Side-chain replacements in a minibinder against odorant-binding protein 1

The target is odorant-binding protein 1 from Panheteroptera: MKALLILPLLAAIRYAYGMSDEMKEMAKMVHDQCIEETGASDQVIQDTTKGAFPDDQKLKCYLKCIYSNMGAITDEGTLDADAFMSILPDDMQYLLPVINTCKGITGADGCETAFNFNVCMYKTDSSKYLII

The 64-residue minibinder starts as: PPTWIERDARMGERIPEMLRAGGKERREAKFLLAIFLRLLPKQIELEARKAATGQPSSEERAAQ

Predicted structure:
Amino acid sequence: MKALLILPLLAAIRYAYGMSDEMKEMAKMVHDQCIEETGASDQVIQDTTKGAFPDDQKLKCYLKCIYSNMGAITDEGTLDADAFMSILPDDMQYLLPVINTCKGITGADGCETAFNFNVCMYKTDSSKYLII
Amino acid sequence: PPTWIERDARMGERIPEMLRAGGKERREAKFLLAIFLRLLPKQIELEARKAATGQPSSEERAAQ
Repeated sequence: MKALLILPLLAAIRYAYGMSDEMKEMAKMVHDQCIEETGASDQVIQDTTKGAFPDDQKLKCYLKCIYSNMGAITDEGTLDADAFMSILPDDMQYLLPVINTCKGITGADGCETAFNFNVCMYKTDSSKYLII
Repeated sequence: PPTWIERDARMGERIPEMLRAGGKERREAKFLLAIFLRLLPKQIELEARKAATGQPSSEERAAQ
């Protein structure tokens, strides 16, 4: 008894490590909204932590939804990395060099831009990569 | 009330408390608030659209 209680904790492990309860709750709120808006597969989303970035339109638009809610993708579908970096709390300041490295990323539309930005962050430093 | 309303209400109460606490909590609260302000209208619109299409979320009864 019981791996079932451990599995939900493991599924949230990247968010639980060093995150407040309020941050975890907000992450779940944004995750749930963006799943509902896009229909993206939770398994495909979680597999990005293993370096898998398939050409999946639902995944790409899920990432746009996430970044848009954080102010990183504008209504026009462009990356605003400076706006994103300016609002990050103390516990996420370690992401600033990775975000700054990737701030020039563009794409054909907002979903492609979000996807390309996300991939850039993984490739720049996979040990700091977060997915919600 | 629906579960998402209760969750949003809890977050809406916590953010002002964290802003008043100052320091690290205040900076975290600013981040949460920025997200919350963008997220909440989208949730309300989505739930209104679901209600208009006749898709009730009656499975929530087991989550209480």

All structures and binding changes described here are computational predictions, not experimental observations.

The first round makes the replacement R38N in the binder's second helix, where arginine rests against N69 of the target. The variant is expected to be a much weaker binder than the parent sequence and is set aside. It cannot be placed reliably on the target, so its contacts are unknown; asparagine may be too short to stand in for arginine.

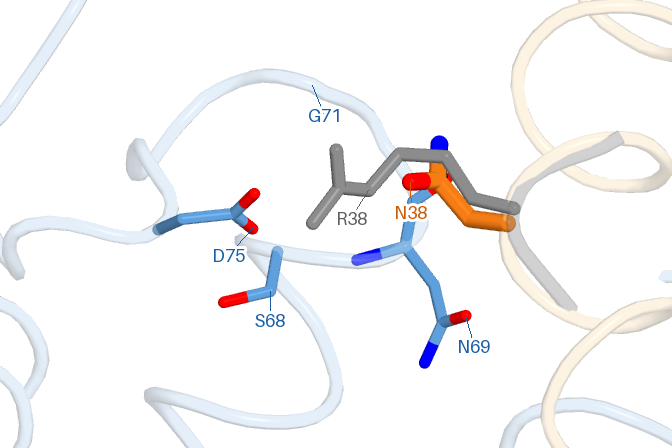
R38N near target S68, N69, G71 and D75, with the old side chain gray, the new one orange and target residues blue. The close-ups each come from a single predicted structure, whose polar contacts are dashed; the discussion ignores those that don't recur across predictions.

The second round pairs R14S in the first helix with E28D in the second. R14 forms a salt bridge with target E22, while E28 hydrogen-bonds to target S20 and contacts M23, close to the acidic E22 and D91. Much weaker binding is expected, and no dependable bound structure emerges. Losing the salt bridge or shortening the hydrogen-bonding side chain could each be responsible.

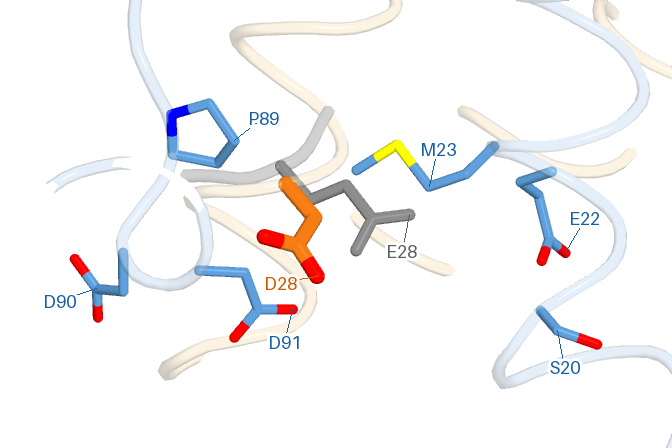
E28D near target S20, E22, M23 and D91.

K24F and R38K follow, both in the second helix. K24 lies against D90 in a target loop and pairs with D91, and R38 contacts target N69. This variant too is expected to be a far weaker binder, with its position on the target uncertain. Keeping a positive charge at 38 does not preserve this double variant, although the phenylalanine could be the cause.

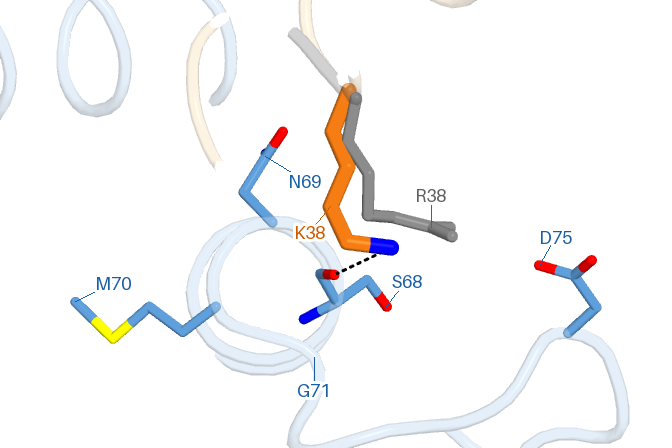
R38K near target S68, N69, M70 and G71.

Round four makes R14D alone, at the arginine that bridges to target E22. The expectation is a much weaker binder, again without a trustworthy complex. Aspartate would turn an attraction into a repulsion, which suggests that E22 needs a positive partner here.

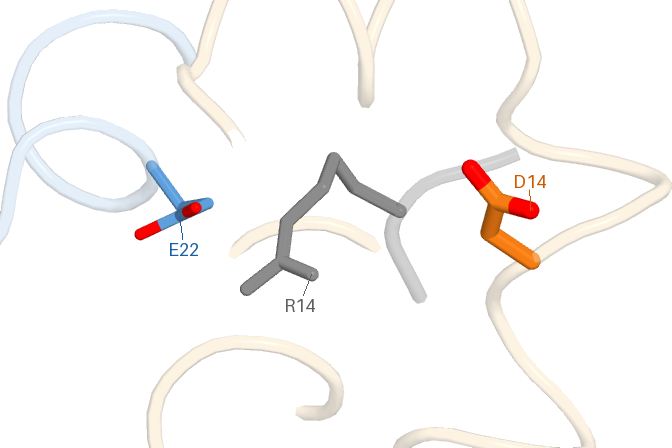
R14D beside target E22, with the variant overlaid on the parent's pose.

Next, K24N replaces the lysine that meets target D90 and D91. A weaker binder is expected. Asparagine only grazes D90 and makes no salt bridge, probably lacking both the reach and the charge suited to this acidic loop.

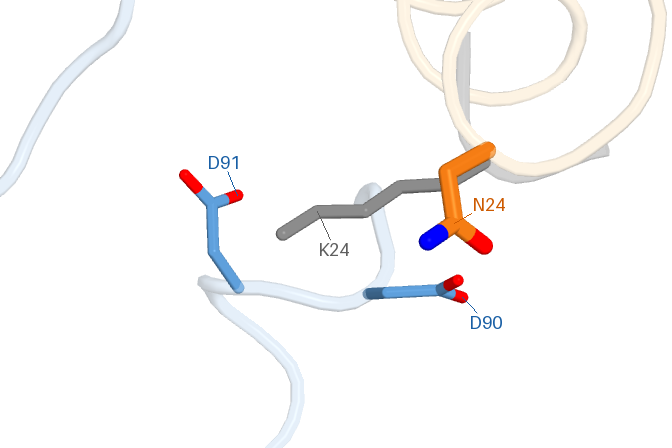
K24N beside target D90 and D91.

One helical turn along, R27F replaces an arginine that lies against target D90 and forms a salt bridge with it. The result is expected to be a weaker binder than the parent sequence. Phenylalanine still touches D90, but the bridge is gone, and binder K24 loses its contact with that residue. A nonpolar ring is presumably a poor partner for an exposed carboxylate.

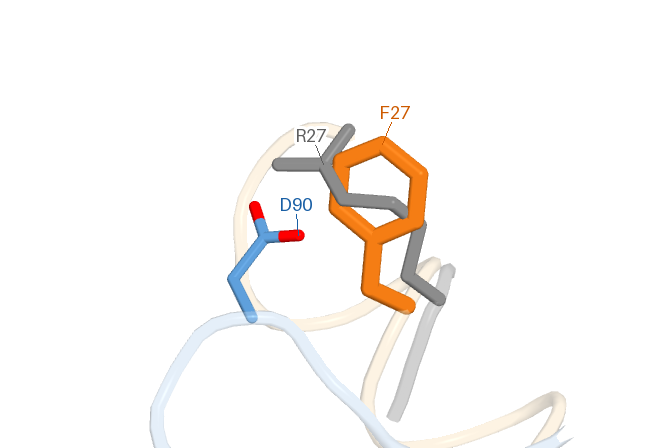
R27F beside target D90.

Round seven combines R27S, at the same partner of target D90, with E28Q, at the glutamate that contacts target S20 and M23. Expected binding is about unchanged, and the parent sequence stays. S27 hydrogen-bonds to D90, including its backbone. Q28 keeps S20 and M23 and hydrogen-bonds to D91, where glutamate had brought like charges together. These gains may offset the lost salt bridge, although the two replacements cannot be assessed separately.

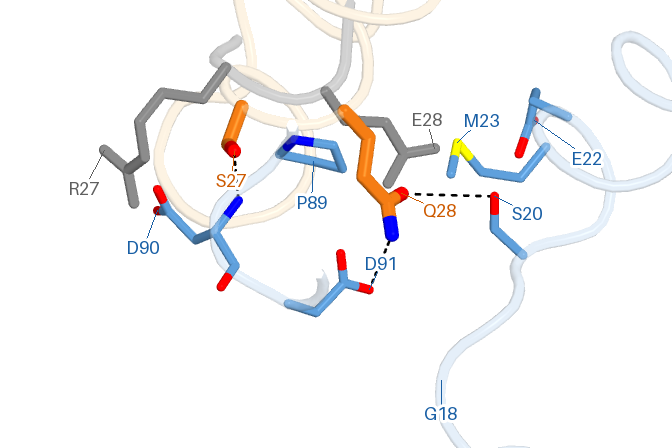
R27S and E28Q among target S20, E22, M23, D90 and D91.

In the first helix, M18R replaces a methionine that rests on target E22. The variant is expected to be a much weaker binder. Arginine keeps that contact and adds a salt bridge to E22, while binder R27 no longer lies snugly against target D90. These contacts do not explain so large a loss, but they show that an extra ion pair is no guarantee of improvement.

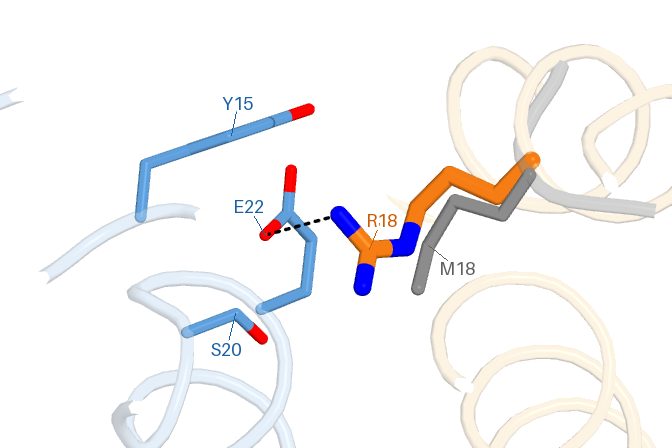
M18R near target Y15, S20 and E22.

Round nine returns to the lysine facing target D90 and D91 with K24R. It is expected to be neither a stronger nor a weaker binder, and is not kept. Arginine contacts D90 without the bridge to D91, and a distant bridge appears between binder R61 and target E36. Set beside K24N, this suggests that a long, positive side chain matters more than one particular pairing.

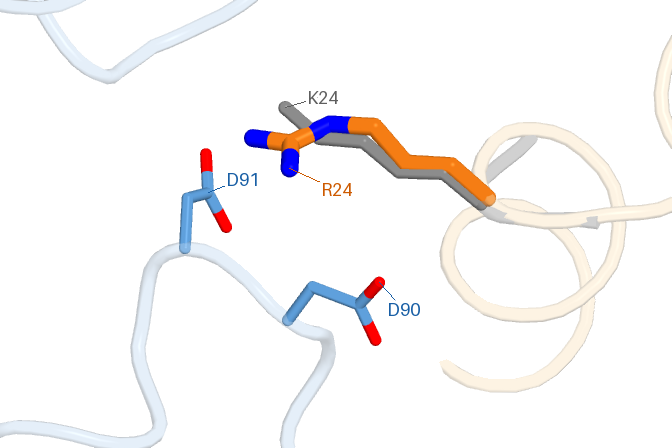
K24R beside target D90 and D91.

M11I and R38Y are then made together. M11, in the first helix, lies across target E22, E25 and M26, and R38 meets target N69. A far weaker binder is expected, and no reliable binding arrangement is found. Either replacement could be responsible, though all three variants lacking R38 fare badly.

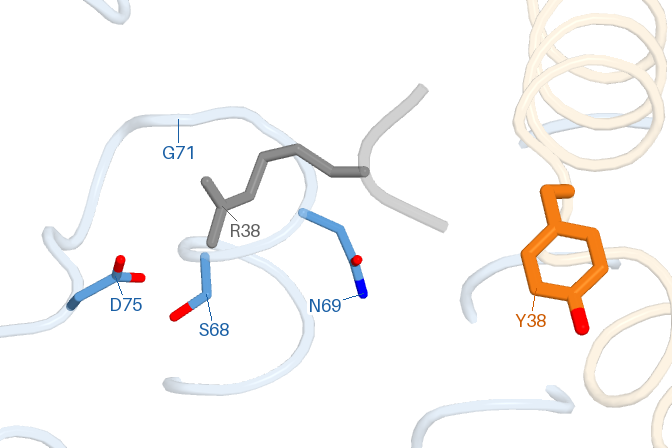
R38Y near target S68, N69 and G71, with the variant overlaid on the parent's pose.

Round eleven makes F31I and L32V in the second helix. F31 sits among target M23, I87, L88, P89 and M92, and L32 contacts target E22, M23 and M26. Together they give what is expected to be a much weaker binder, whose placement is unresolved. Both new side chains are smaller and beta-branched, so they may underfill this largely hydrophobic patch and suit the helix less well.

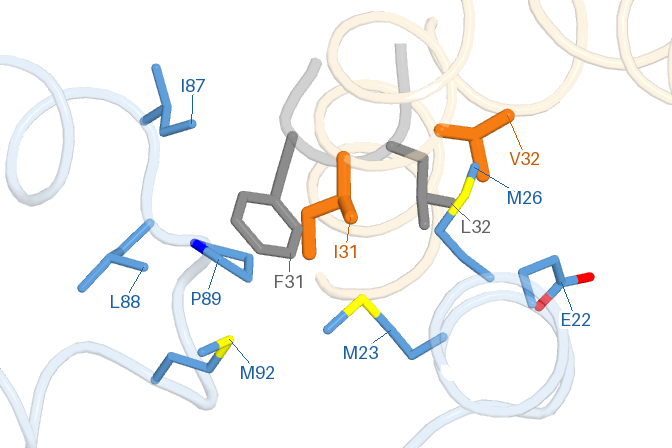
F31I and L32V near target M23, M26, I87, L88, P89 and M92, overlaid on the parent's pose.

Further along that helix come L39Y and K42R. L39 contacts target M29, V30 and Q33, and K42 hydrogen-bonds to target N69. This variant is expected to be a stronger binder and becomes the parent sequence. Y39 keeps the leucine's contacts and adds backbone hydrogen bonds with Q33 and N69, whereas R42 only brushes its neighbours. Binder Q43 gains a hydrogen bond to Q33, although binder R7 and R10 lose salt bridges to target D32 and E25, respectively. The larger aromatic side chain plausibly fits this partly polar surface better, but this round does not isolate its effect.

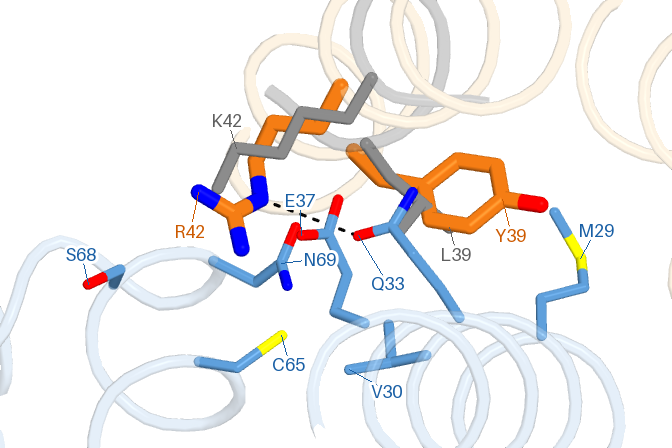
L39Y and K42R near target M29, V30, Q33, E37 and N69.

Round thirteen makes D8S in the first helix, where aspartate scarcely reaches target M29. A stronger binder is expected, and the replacement is carried forward. Serine makes just as little contact, but the adjacent R7 now bridges to both E25 and D32 of the target, while binder M11 loses contact with E22. The benefit is probably indirect: removing a negative charge may free R7 and lessen repulsion from an acidic surface.

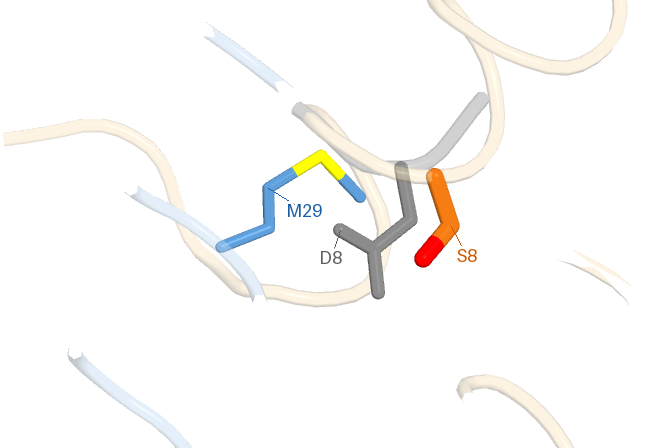
D8S near target M29.

S8V then replaces that serine at the fringe of target M29. Little change in binding is expected, so serine stays. Valine also makes only marginal contact, consistent with the earlier gain coming from removal of the aspartate rather than anything specific to serine.

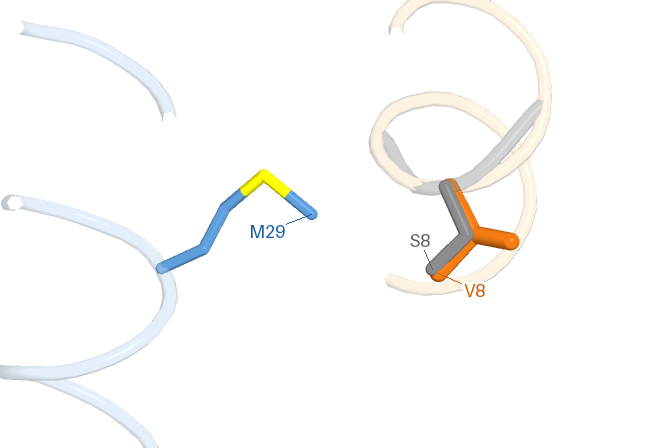
S8V near target M29.

Round fifteen introduces F31W and Y39W. F31 occupies the patch between target M23 and residues 87 to 92, and Y39 covers target M29, V30 and Q33. The variant is expected to be about as strong a binder as the parent sequence, which is retained. W31 gains M26 but gives up L88; W39 also reaches M26 and hydrogen-bonds to the backbone of M29. Both sites appear to accept larger rings, with no net benefit from the pair.

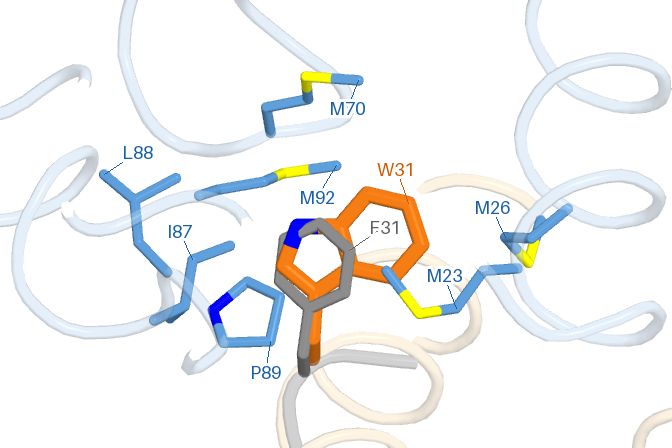
F31W among target M23, M26, I87, L88, P89 and M92.

Later in the second helix, L46M replaces a leucine lying against target E36 and E37. Expected binding stays much the same, and leucine is kept. Methionine trades E37 for Q33, and binder K50 loses some contact with E36. Either nonpolar chain seems adequate at this edge.

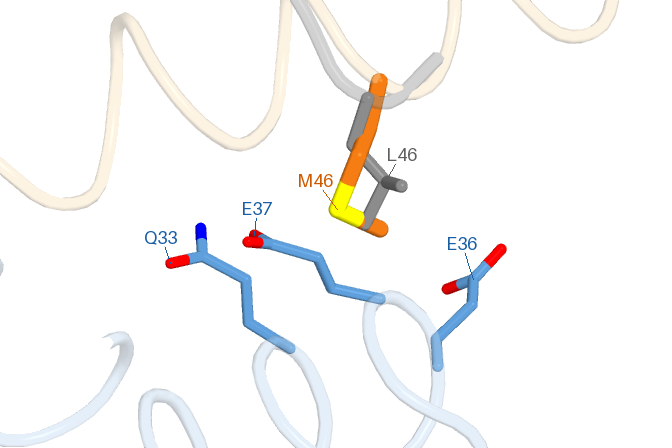
L46M near target Q33, E36 and E37.

R42K restores the original lysine where arginine, in the current parent sequence, forms a salt bridge with target E37. A binder of similar strength is expected, so arginine remains. Lysine rests on target Q33 and N69 without the bridge. The tolerated reversal points to L39Y as the likelier source of the gain in round twelve.

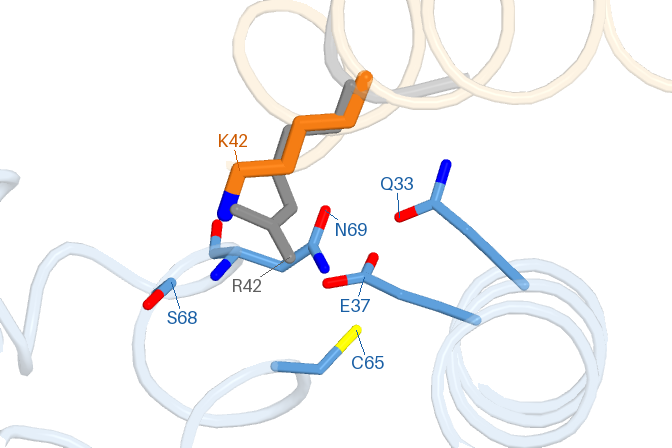
R42K near target Q33, E37 and N69.

R42H replaces the same partner of target E37 with histidine. This is expected to be no stronger or weaker a binder, and it is not adopted. Histidine hydrogen-bonds to target Q33 and E37, suggesting that several kinds of polar contact serve here.

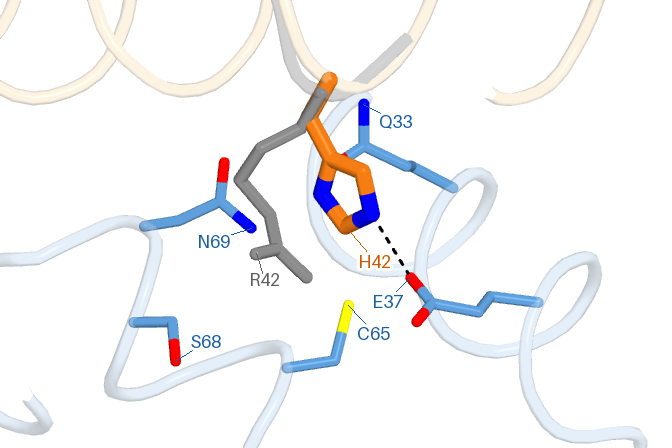
R42H near target Q33, E37 and N69.

The best design carries D8S, L39Y and K42R, and is expected to be a much stronger binder than the starting sequence: PPTWIERSARMGERIPEMLRAGGKERREAKFLLAIFLRYLPRQIELEARKAATGQPSSEERAAQ

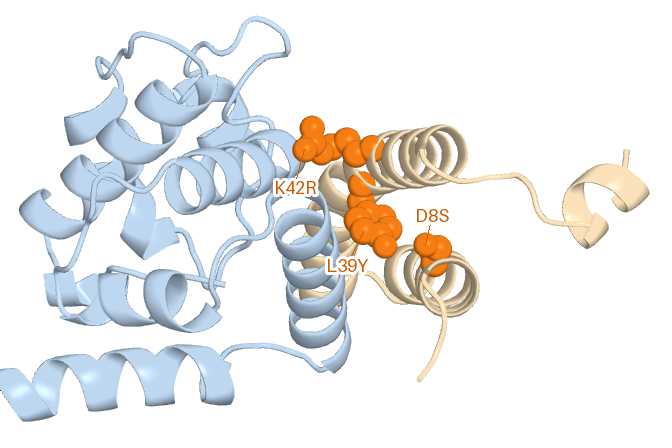
The final complex, with the target pale blue, the binder pale orange and side chains that differ from the start as orange spheres.

The predictions favor a hydrophobic centre with a polar, largely positive rim. Binder M11, F31, L32, I35 and F36 cover the target's methionine-rich helix and its loop around L88. Aromatic residues suit positions 31 and 39, with tyrosine at 39 reaching M29, V30 and Q33. Around this centre, binder R7 pairs with target E25 and D32, R14 with E22, K24 with D91 and R27 with D90. Position 24 accepts lysine or arginine, position 8 does better uncharged than acidic, and positions 42 and 46 tolerate some variety. R38, beside target N69 and G71, is best retained.

The predictions argue against an acid at 14, asparagine at 24, phenylalanine at 27 and shrinking 31 and 32 together. Positive charge is not welcome everywhere either: despite the nearby target E22, position 18 favors methionine over arginine.